Substitutions in a minibinder against a YvbJ-like NTF2-like domain

The target was a YvbJ-like NTF2-like domain-containing protein from Sporolactobacillus, possibly a single domain of it. Its site consisted mostly of strands, with many aliphatic and aromatic side chains and a few charged ones.

Target sequence: MQFAKLKTKIDEIQSAYRGMIVDPESLTLTHFGDHWNVSVDTVVSYTYVYTLKSDKQMRDASYQRGITFRLIYDSEQKRWLVSGISDNFINEQTASGWEHKKEVTIPDPIKHVWPNL

Starting binder, 66 residues long: MDEKPLILEALPVLADFYLQAREVELEALENGLSDEEVEERKDRIFQEASDAFDEALAEKERRERS

The binder met the site with two helices. Its first helix, including positions 3 to 30, lay against target residues such as Y17, M20, V40 and F69. Its second, including positions 46 to 57, followed the target strand from R79 to I85. All structures and outcomes here were computed rather than measured, so every effect on binding is a prediction. The starting design served as the first running best.

The first step changed R to Y at position 22 and F to L at position 46. Once these were in place, the binder was predicted to hold the target more loosely, and neither was kept. Binder Y22 traded a like-charge approach to target R65 for packing on target P107 and P109 and a hydrogen bond to the P107 backbone. Position 46 moved from target I85 to V82. The pose shifted and binder L11 lost target M20, so the local gains may have come at a cost to the wider fit.

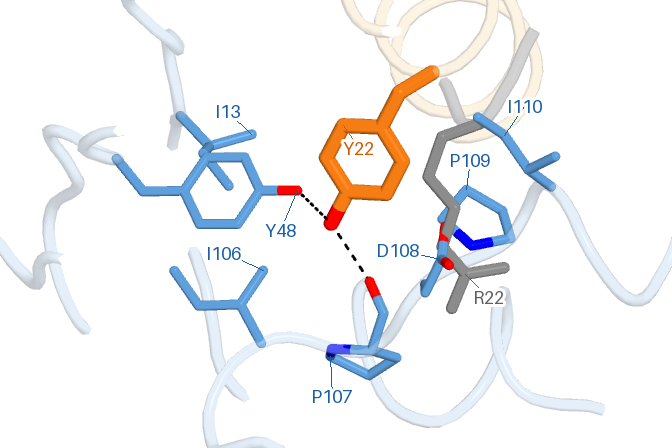
R to Y at position 22 near target P107 and P109, with the old side chain gray, the new one orange and target residues blue. In every panel, a dashed line is a polar contact in that particular model; only those that persist from model to model count as bonds in the text.

The binder bearing E to L at position 3 and K to R at position 4 outperformed the running best in the prediction and replaced it. Neither original residue had a steady contact. Now L3 grazed target L29 and W80, while R4 rested on target L27. In a shifted pose, binder I7 also reached target L27, and binder D54 hydrogen-bonded to the target W80 backbone. Fuller coverage of this hydrophobic patch plausibly helped.

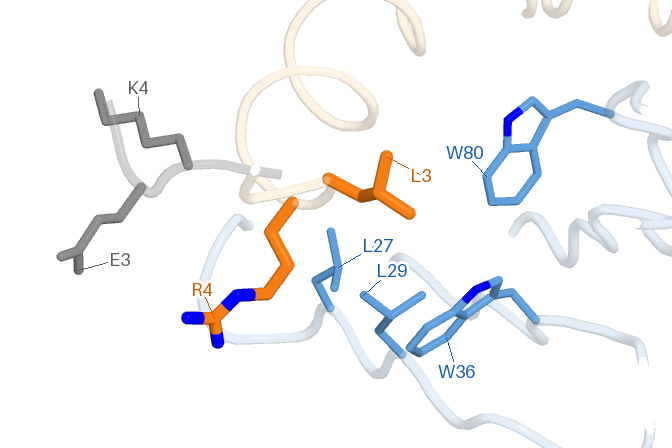
E to L at position 3 and K to R at position 4 near target L27, L29 and W80, with the old binder laid onto the new pose.

Next to the running best, the variant with L to A at position 3 and F to Y at position 53 was predicted to bind worse, and it was dropped. Alanine lost the light touch on target L29 and W80. Binder Y53 kept target L71 and W80 but brought a hydroxyl into nonpolar company. Either change could have outweighed a new hydrogen bond from binder Y18 to target R65.

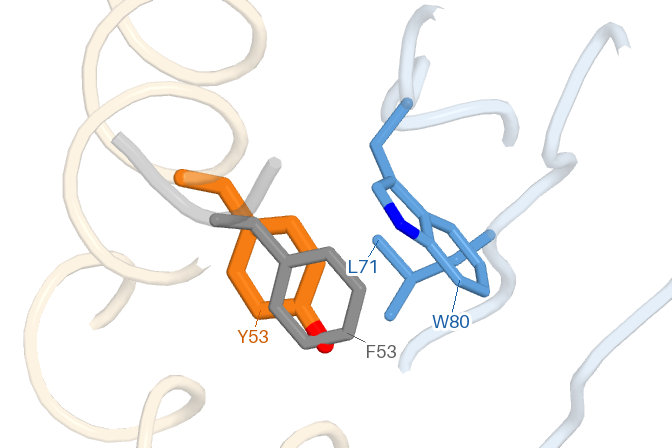
F to Y at position 53, beside target L71 and W80.

The model suggested that L to I at position 26 and L to M at position 57 left affinity higher than before, and both were carried forward. Position 26 exchanged target F3 and Y48 for I110, while M57 lay against target W80 as leucine had. Binder A15 lost target M20. These contacts did not clearly explain the gain.

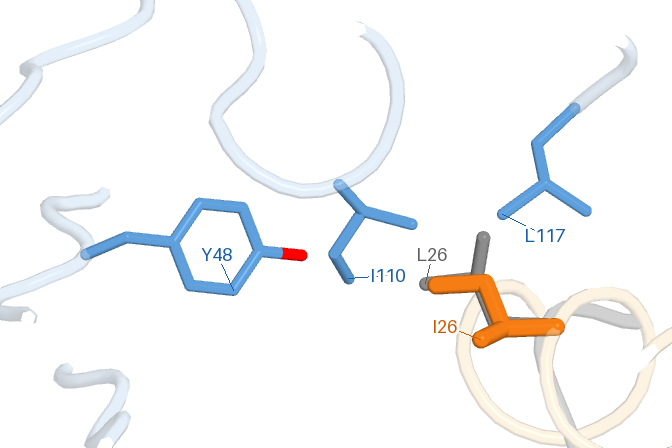
L to I at position 26 near target Y48, I110 and L117, with the old binder laid onto the new pose.

With L to F at position 14 and D to E at position 51 in place, modelled binding became far looser, and the pair was discarded. Binder F14 added target L71 to its neighbors F69 and V82, while E51 lost the salt bridge to target R79. The pose moved, and binder L11, P12 and Y18 each lost packing, suggesting that the larger ring had displaced the first helix.

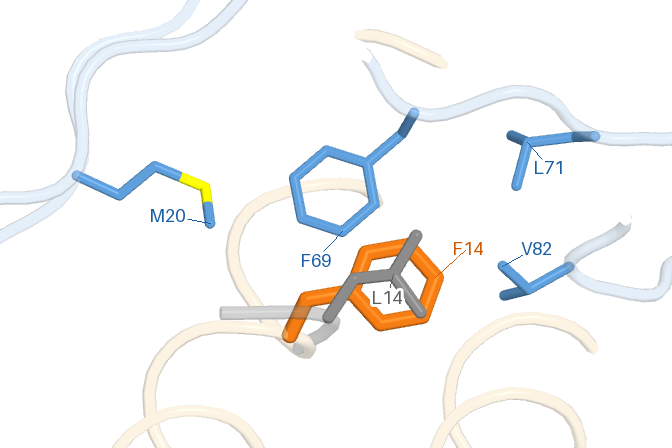
L to F at position 14, among target M20, F69, L71 and V82.

The binder bearing R to F at position 4 and D to Q at position 51 was predicted to underperform the running best and was set aside. Binder F4 reached target L29 as well as L27, but binder I7 lost its hold on that same L27. Neutral Q51 only brushed target R79. The ring may simply have taken surface from a neighbor, though the lost charge could not be excluded as a cause.

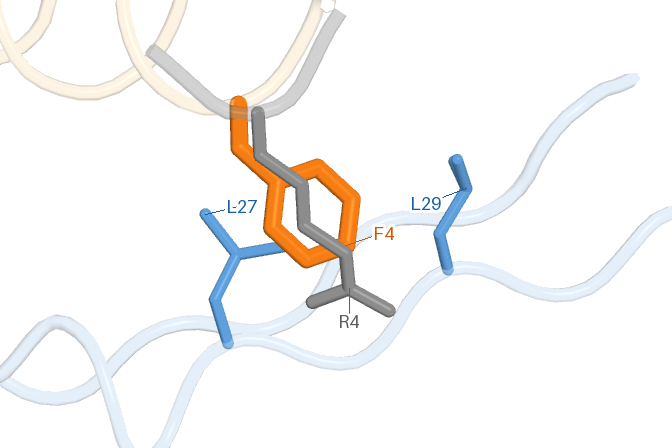
R to F at position 4, beside target L27 and L29.

Next to the running best, the variant with L to I at both positions 8 and 14 bound about equally well in the model and was not kept. Binder I8 added target V22 to P24 and L27, and binder I14 retained target F69 and V82. Binder R22 gained a salt bridge to target D87. Both positions seemed to tolerate different branching at the same size.

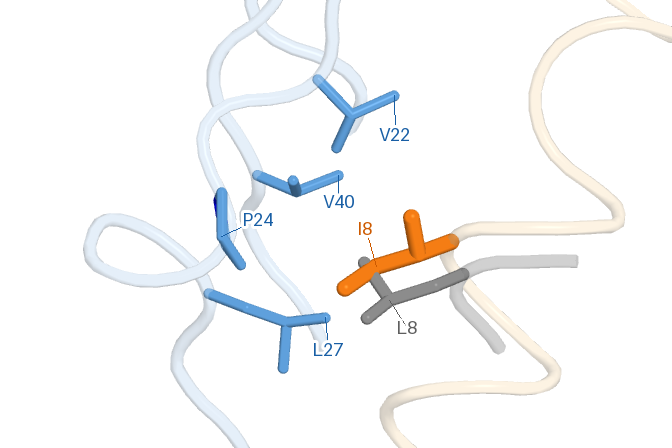
L to I at position 8, near target V22, P24, L27 and V40.

The model suggested that L to M at position 11 and A to G at position 15 raised affinity, making this the running best. Binder M11 kept target V22, V40 and F69 but not M20, and G15 only skimmed target Y17, M20 and V44. Target Y17 now hydrogen-bonded to the backbone of binder P12 and packed against binder D16. Glycine usually destabilizes a helix, but here it may have made room for that tyrosine. Its effect was not separated from the methionine's.

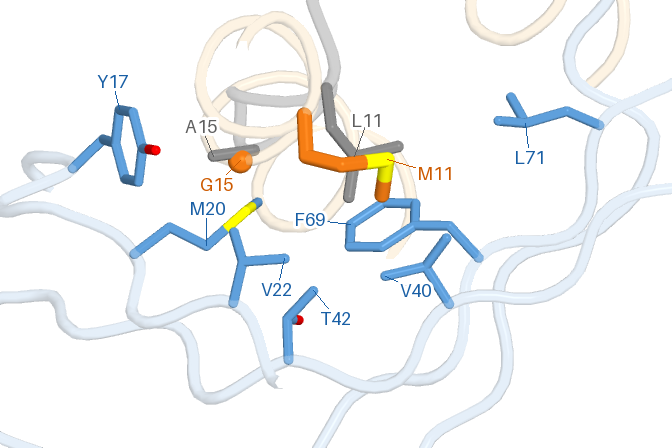
L to M at position 11 and A to G at position 15, near target Y17, M20, V22, V40 and F69.

Once G to V at position 15 and D to V at position 54 were introduced, predicted binding was far looser, and both were rejected. Binder V15 pressed on target M20, V44 and F69, the pose shifted, and target Y17 lost binder P12 and D16. Binder V54 touched target W80 but could not make aspartate's hydrogen bond to its backbone. Added hydrophobic contact apparently did not repay these losses.

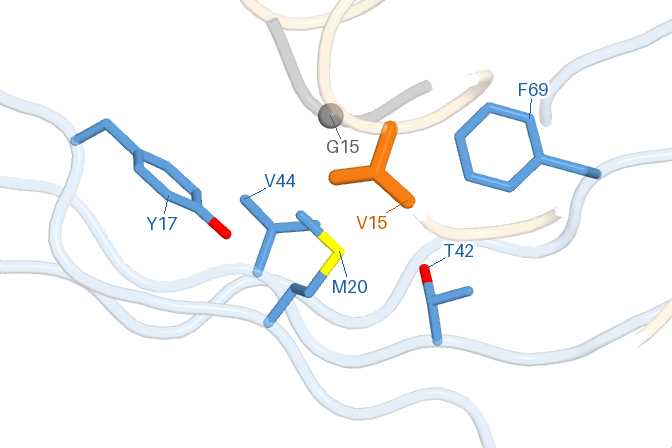
G to V at position 15, among target Y17, M20, V44 and F69.

The binder bearing D to N at position 16 and D to W at position 51 was computed to perform like the running best, which stayed. Binder N16 still lay against target Y17, a contact that evidently needed no charge. W51 had no steady partner, so the salt bridge to target R79 looked dispensable. That cast suspicion on binder F14 and F4 in the earlier steps that also changed position 51.

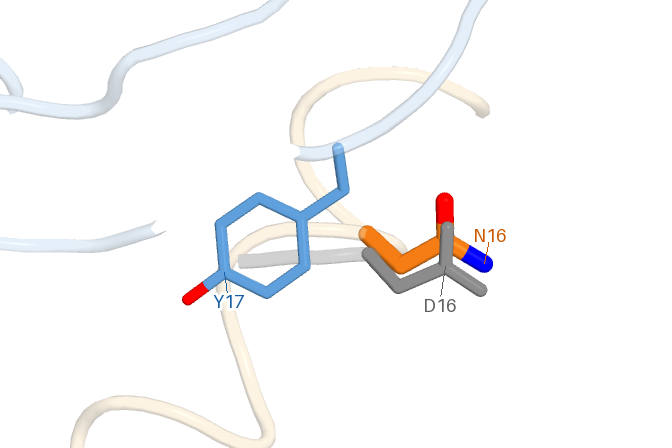
D to N at position 16, beside target Y17.

Next to the running best, the variant with L to Y at position 29 and F to L at position 46 was predicted to bind about as well, and it was not retained. Position 29 made no lasting contact either way. Binder L46 kept target I85 and exchanged S83 and G84 for V82. Leucine's adequacy here hinted that binder Y22 had been the liability in the first step, although the surrounding sequence differed.

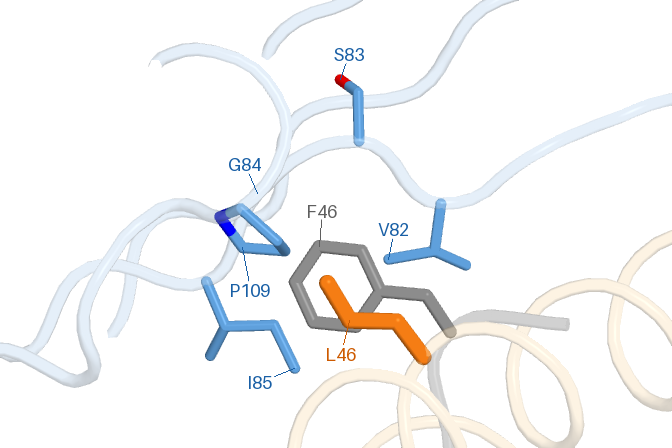
F to L at position 46, along target V82, S83, G84 and I85.

The model suggested that I to F at position 7 and G to F at position 15 left affinity far lower, so neither went forward. Binder F7 kept target L27 but swapped V38 and W80 for V40 and L71. Binder F15 met target M20, V44 and Y46, while binder Y18 and L19 lost the latter two, respectively. The pose shifted and the hydrogen bond to target Y17 disappeared, consistent with crowding beneath the helix.

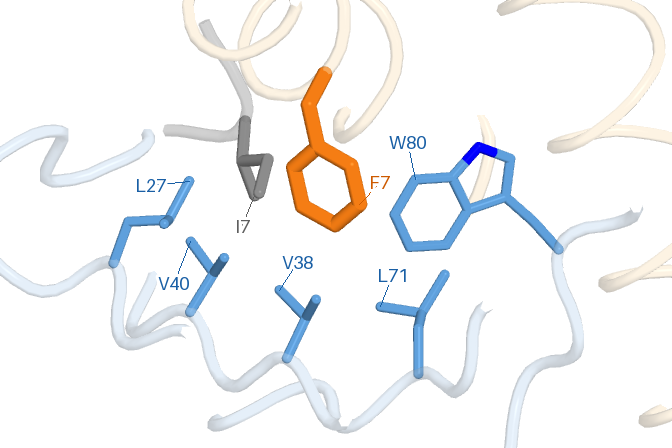
I to F at position 7, among target L27, V38, V40, L71 and W80.

With S to I at position 50 and F to I at position 53 in place, the binder was expected to bind far more loosely and was dropped. Serine had packed on target L81 and hydrogen-bonded to the V82 backbone, whereas I50, lacking a hydroxyl, merely grazed target W80. Binder I53 lost target L71 and W80. The second helix had probably lost important anchoring, though the blame could not be divided.

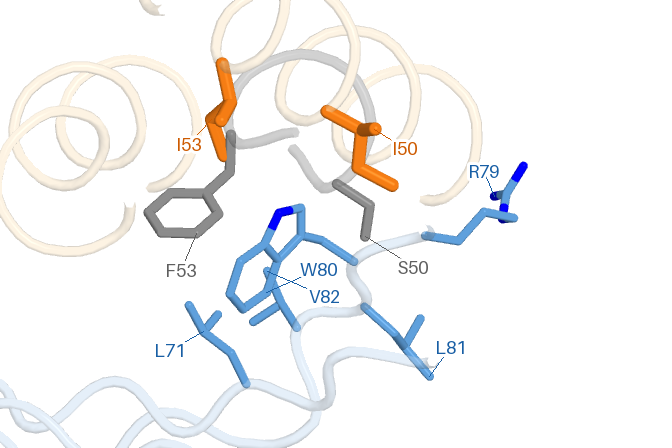
S to I at position 50 and F to I at position 53, near target L71, W80, L81 and V82.

The binder bearing F to H at position 46 and D to L at position 54 fell short of the running best in the prediction and was discarded. Binder H46 left target S83 through I85 for L81, W114 and P115 and hydrogen-bonded to the target V82 backbone. However, binder A49 and S50 lost packing, and L54 gave up the hydrogen bond to target W80. The new contacts seemed a poor exchange for the old.

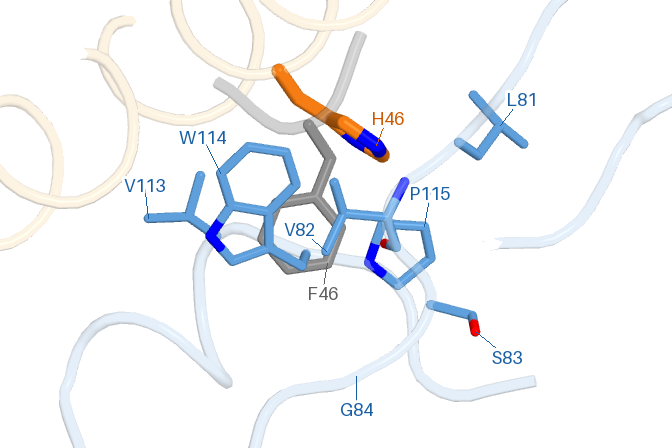
F to H at position 46, near target L81, V82, W114 and P115.

Next to the running best, the variant with I to D at position 26 and M to Q at position 57 bound far worse in the model and was rejected. Binder I26 by then had no steady contact, nor did D26, and Q57 still met target W80. Binder Y18 lost target V44, but the contacts explained little of so large a drop. Greater polarity or aspartate's weak helix preference may have contributed.

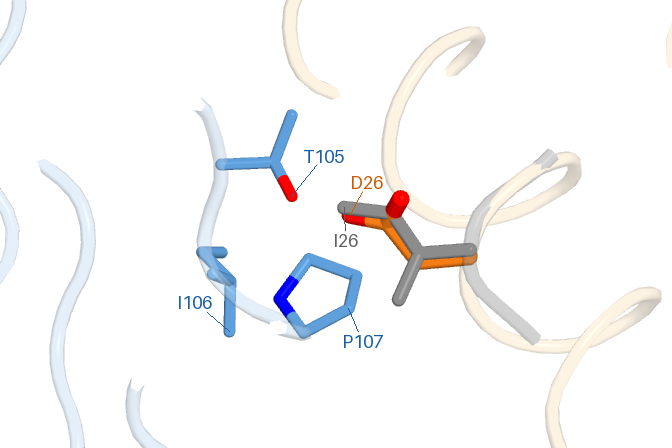
I to D at position 26 near target T105, I106 and P107, with the old binder laid onto the new pose.

The model suggested that D to P at position 16 and E to G at position 30 left affinity about where it was, and the running best stood. Binder P16 stayed against target Y17, while G30 lost target K7. Binder P12 lost its hydrogen bond to target Y17, perhaps offset by new packing on target V22 and S15. That bond alone was therefore unlikely to explain the results at position 15.

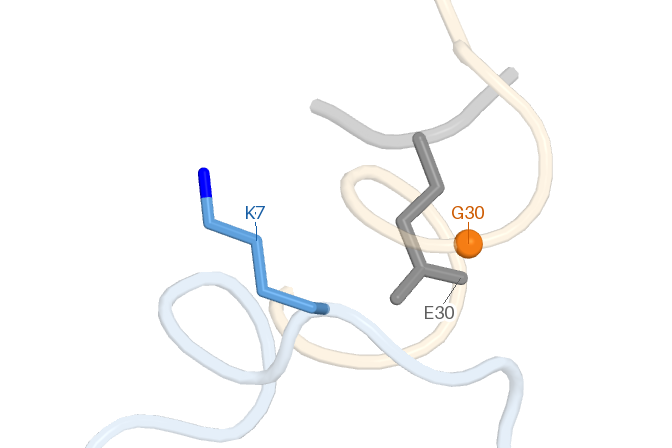
E to G at position 30, beside target K7.

Once Y to E at position 18 and A to N at position 49 were made, predicted binding was far looser, and neither was kept. Binder Y18 had spanned target V44, I67, F69 and I85. Glutamate retained only I67 of these and formed a salt bridge with target R65, while binder N49 scarcely reached target V82. The pose shifted, and a charge pair seemingly could not replace the lost nonpolar packing.

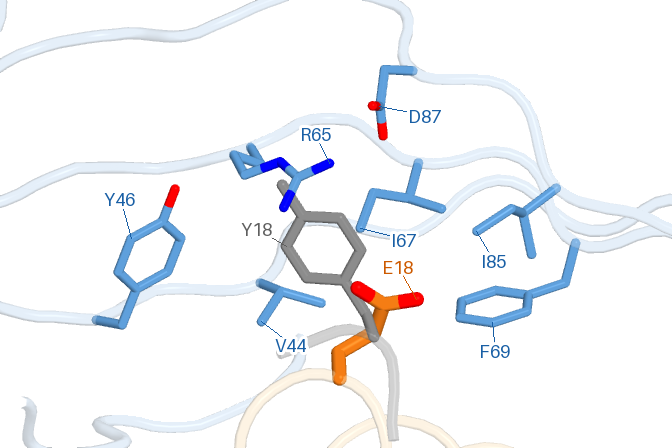
Y to E at position 18, among target V44, R65, I67, F69 and I85.

The binder bearing G to F at position 15 and D to W at position 54 was predicted to fall far below the running best and was set aside. Binder F15 again met target M20, V44 and Y46, and binder P12 and D16 lost target Y17. Binder W54 kept target R79 but lost the hydrogen bond to the target W80 backbone. Both changes echoed earlier losses, and either could have been responsible.

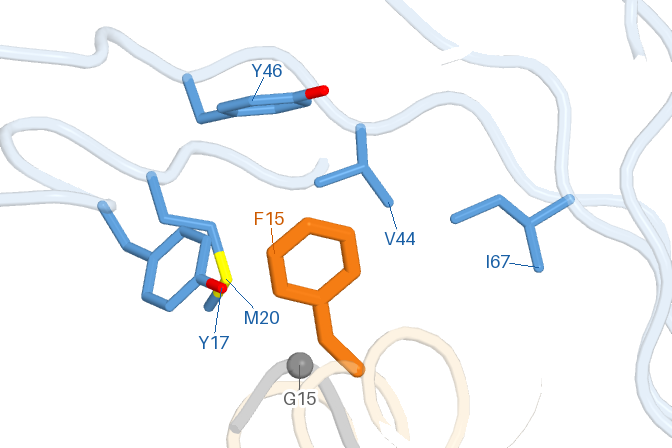
G to F at position 15, among target Y17, M20, V44 and Y46.

The best design overall came from the eighth step. It carried E to L at position 3, K to R at position 4, L to M at position 11, A to G at position 15, L to I at position 26 and L to M at position 57. It was predicted to bind far better than the start, with a confidently modelled interface.

Final sequence: MDLRPLILEAMPVLGDFYLQAREVEIEALENGLSDEEVEERKDRIFQEASDAFDEAMAEKERRERS

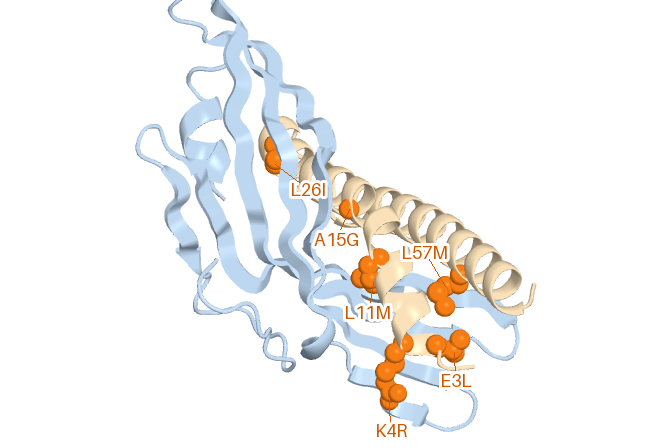
The final complex, with the target pale blue, the binder pale orange and side chains that differ from the start as orange spheres.

Because substitutions came in pairs, preferences at single positions remained inferences. On the binder's first helix, the predictions favored medium-sized hydrophobic side chains at positions 7, 8, 11 and 14, covering target L27, V40, F69 and their neighbors. They also favored binder L3 and R4 near the helix's start, glycine at position 15 beside target Y17, and an aromatic ring at position 18 over target V44, I67, F69 and I85.

On the second helix, they favored binder S50 and D54, short polar residues that hydrogen-bonded to the target backbone at V82 and W80. Around these they favored nonpolar packing from phenylalanine or leucine at position 46, alanine at 49, phenylalanine at 53 and methionine at 57. Positions 16, 29, 30 and 51 appeared more permissive. The predictions argued against bulk at position 15, aromatic rings at 4, 7, 14 and 22, hydrophobic replacements at 50 and 54, and charged or amide side chains at 18, 26, 49 and 57.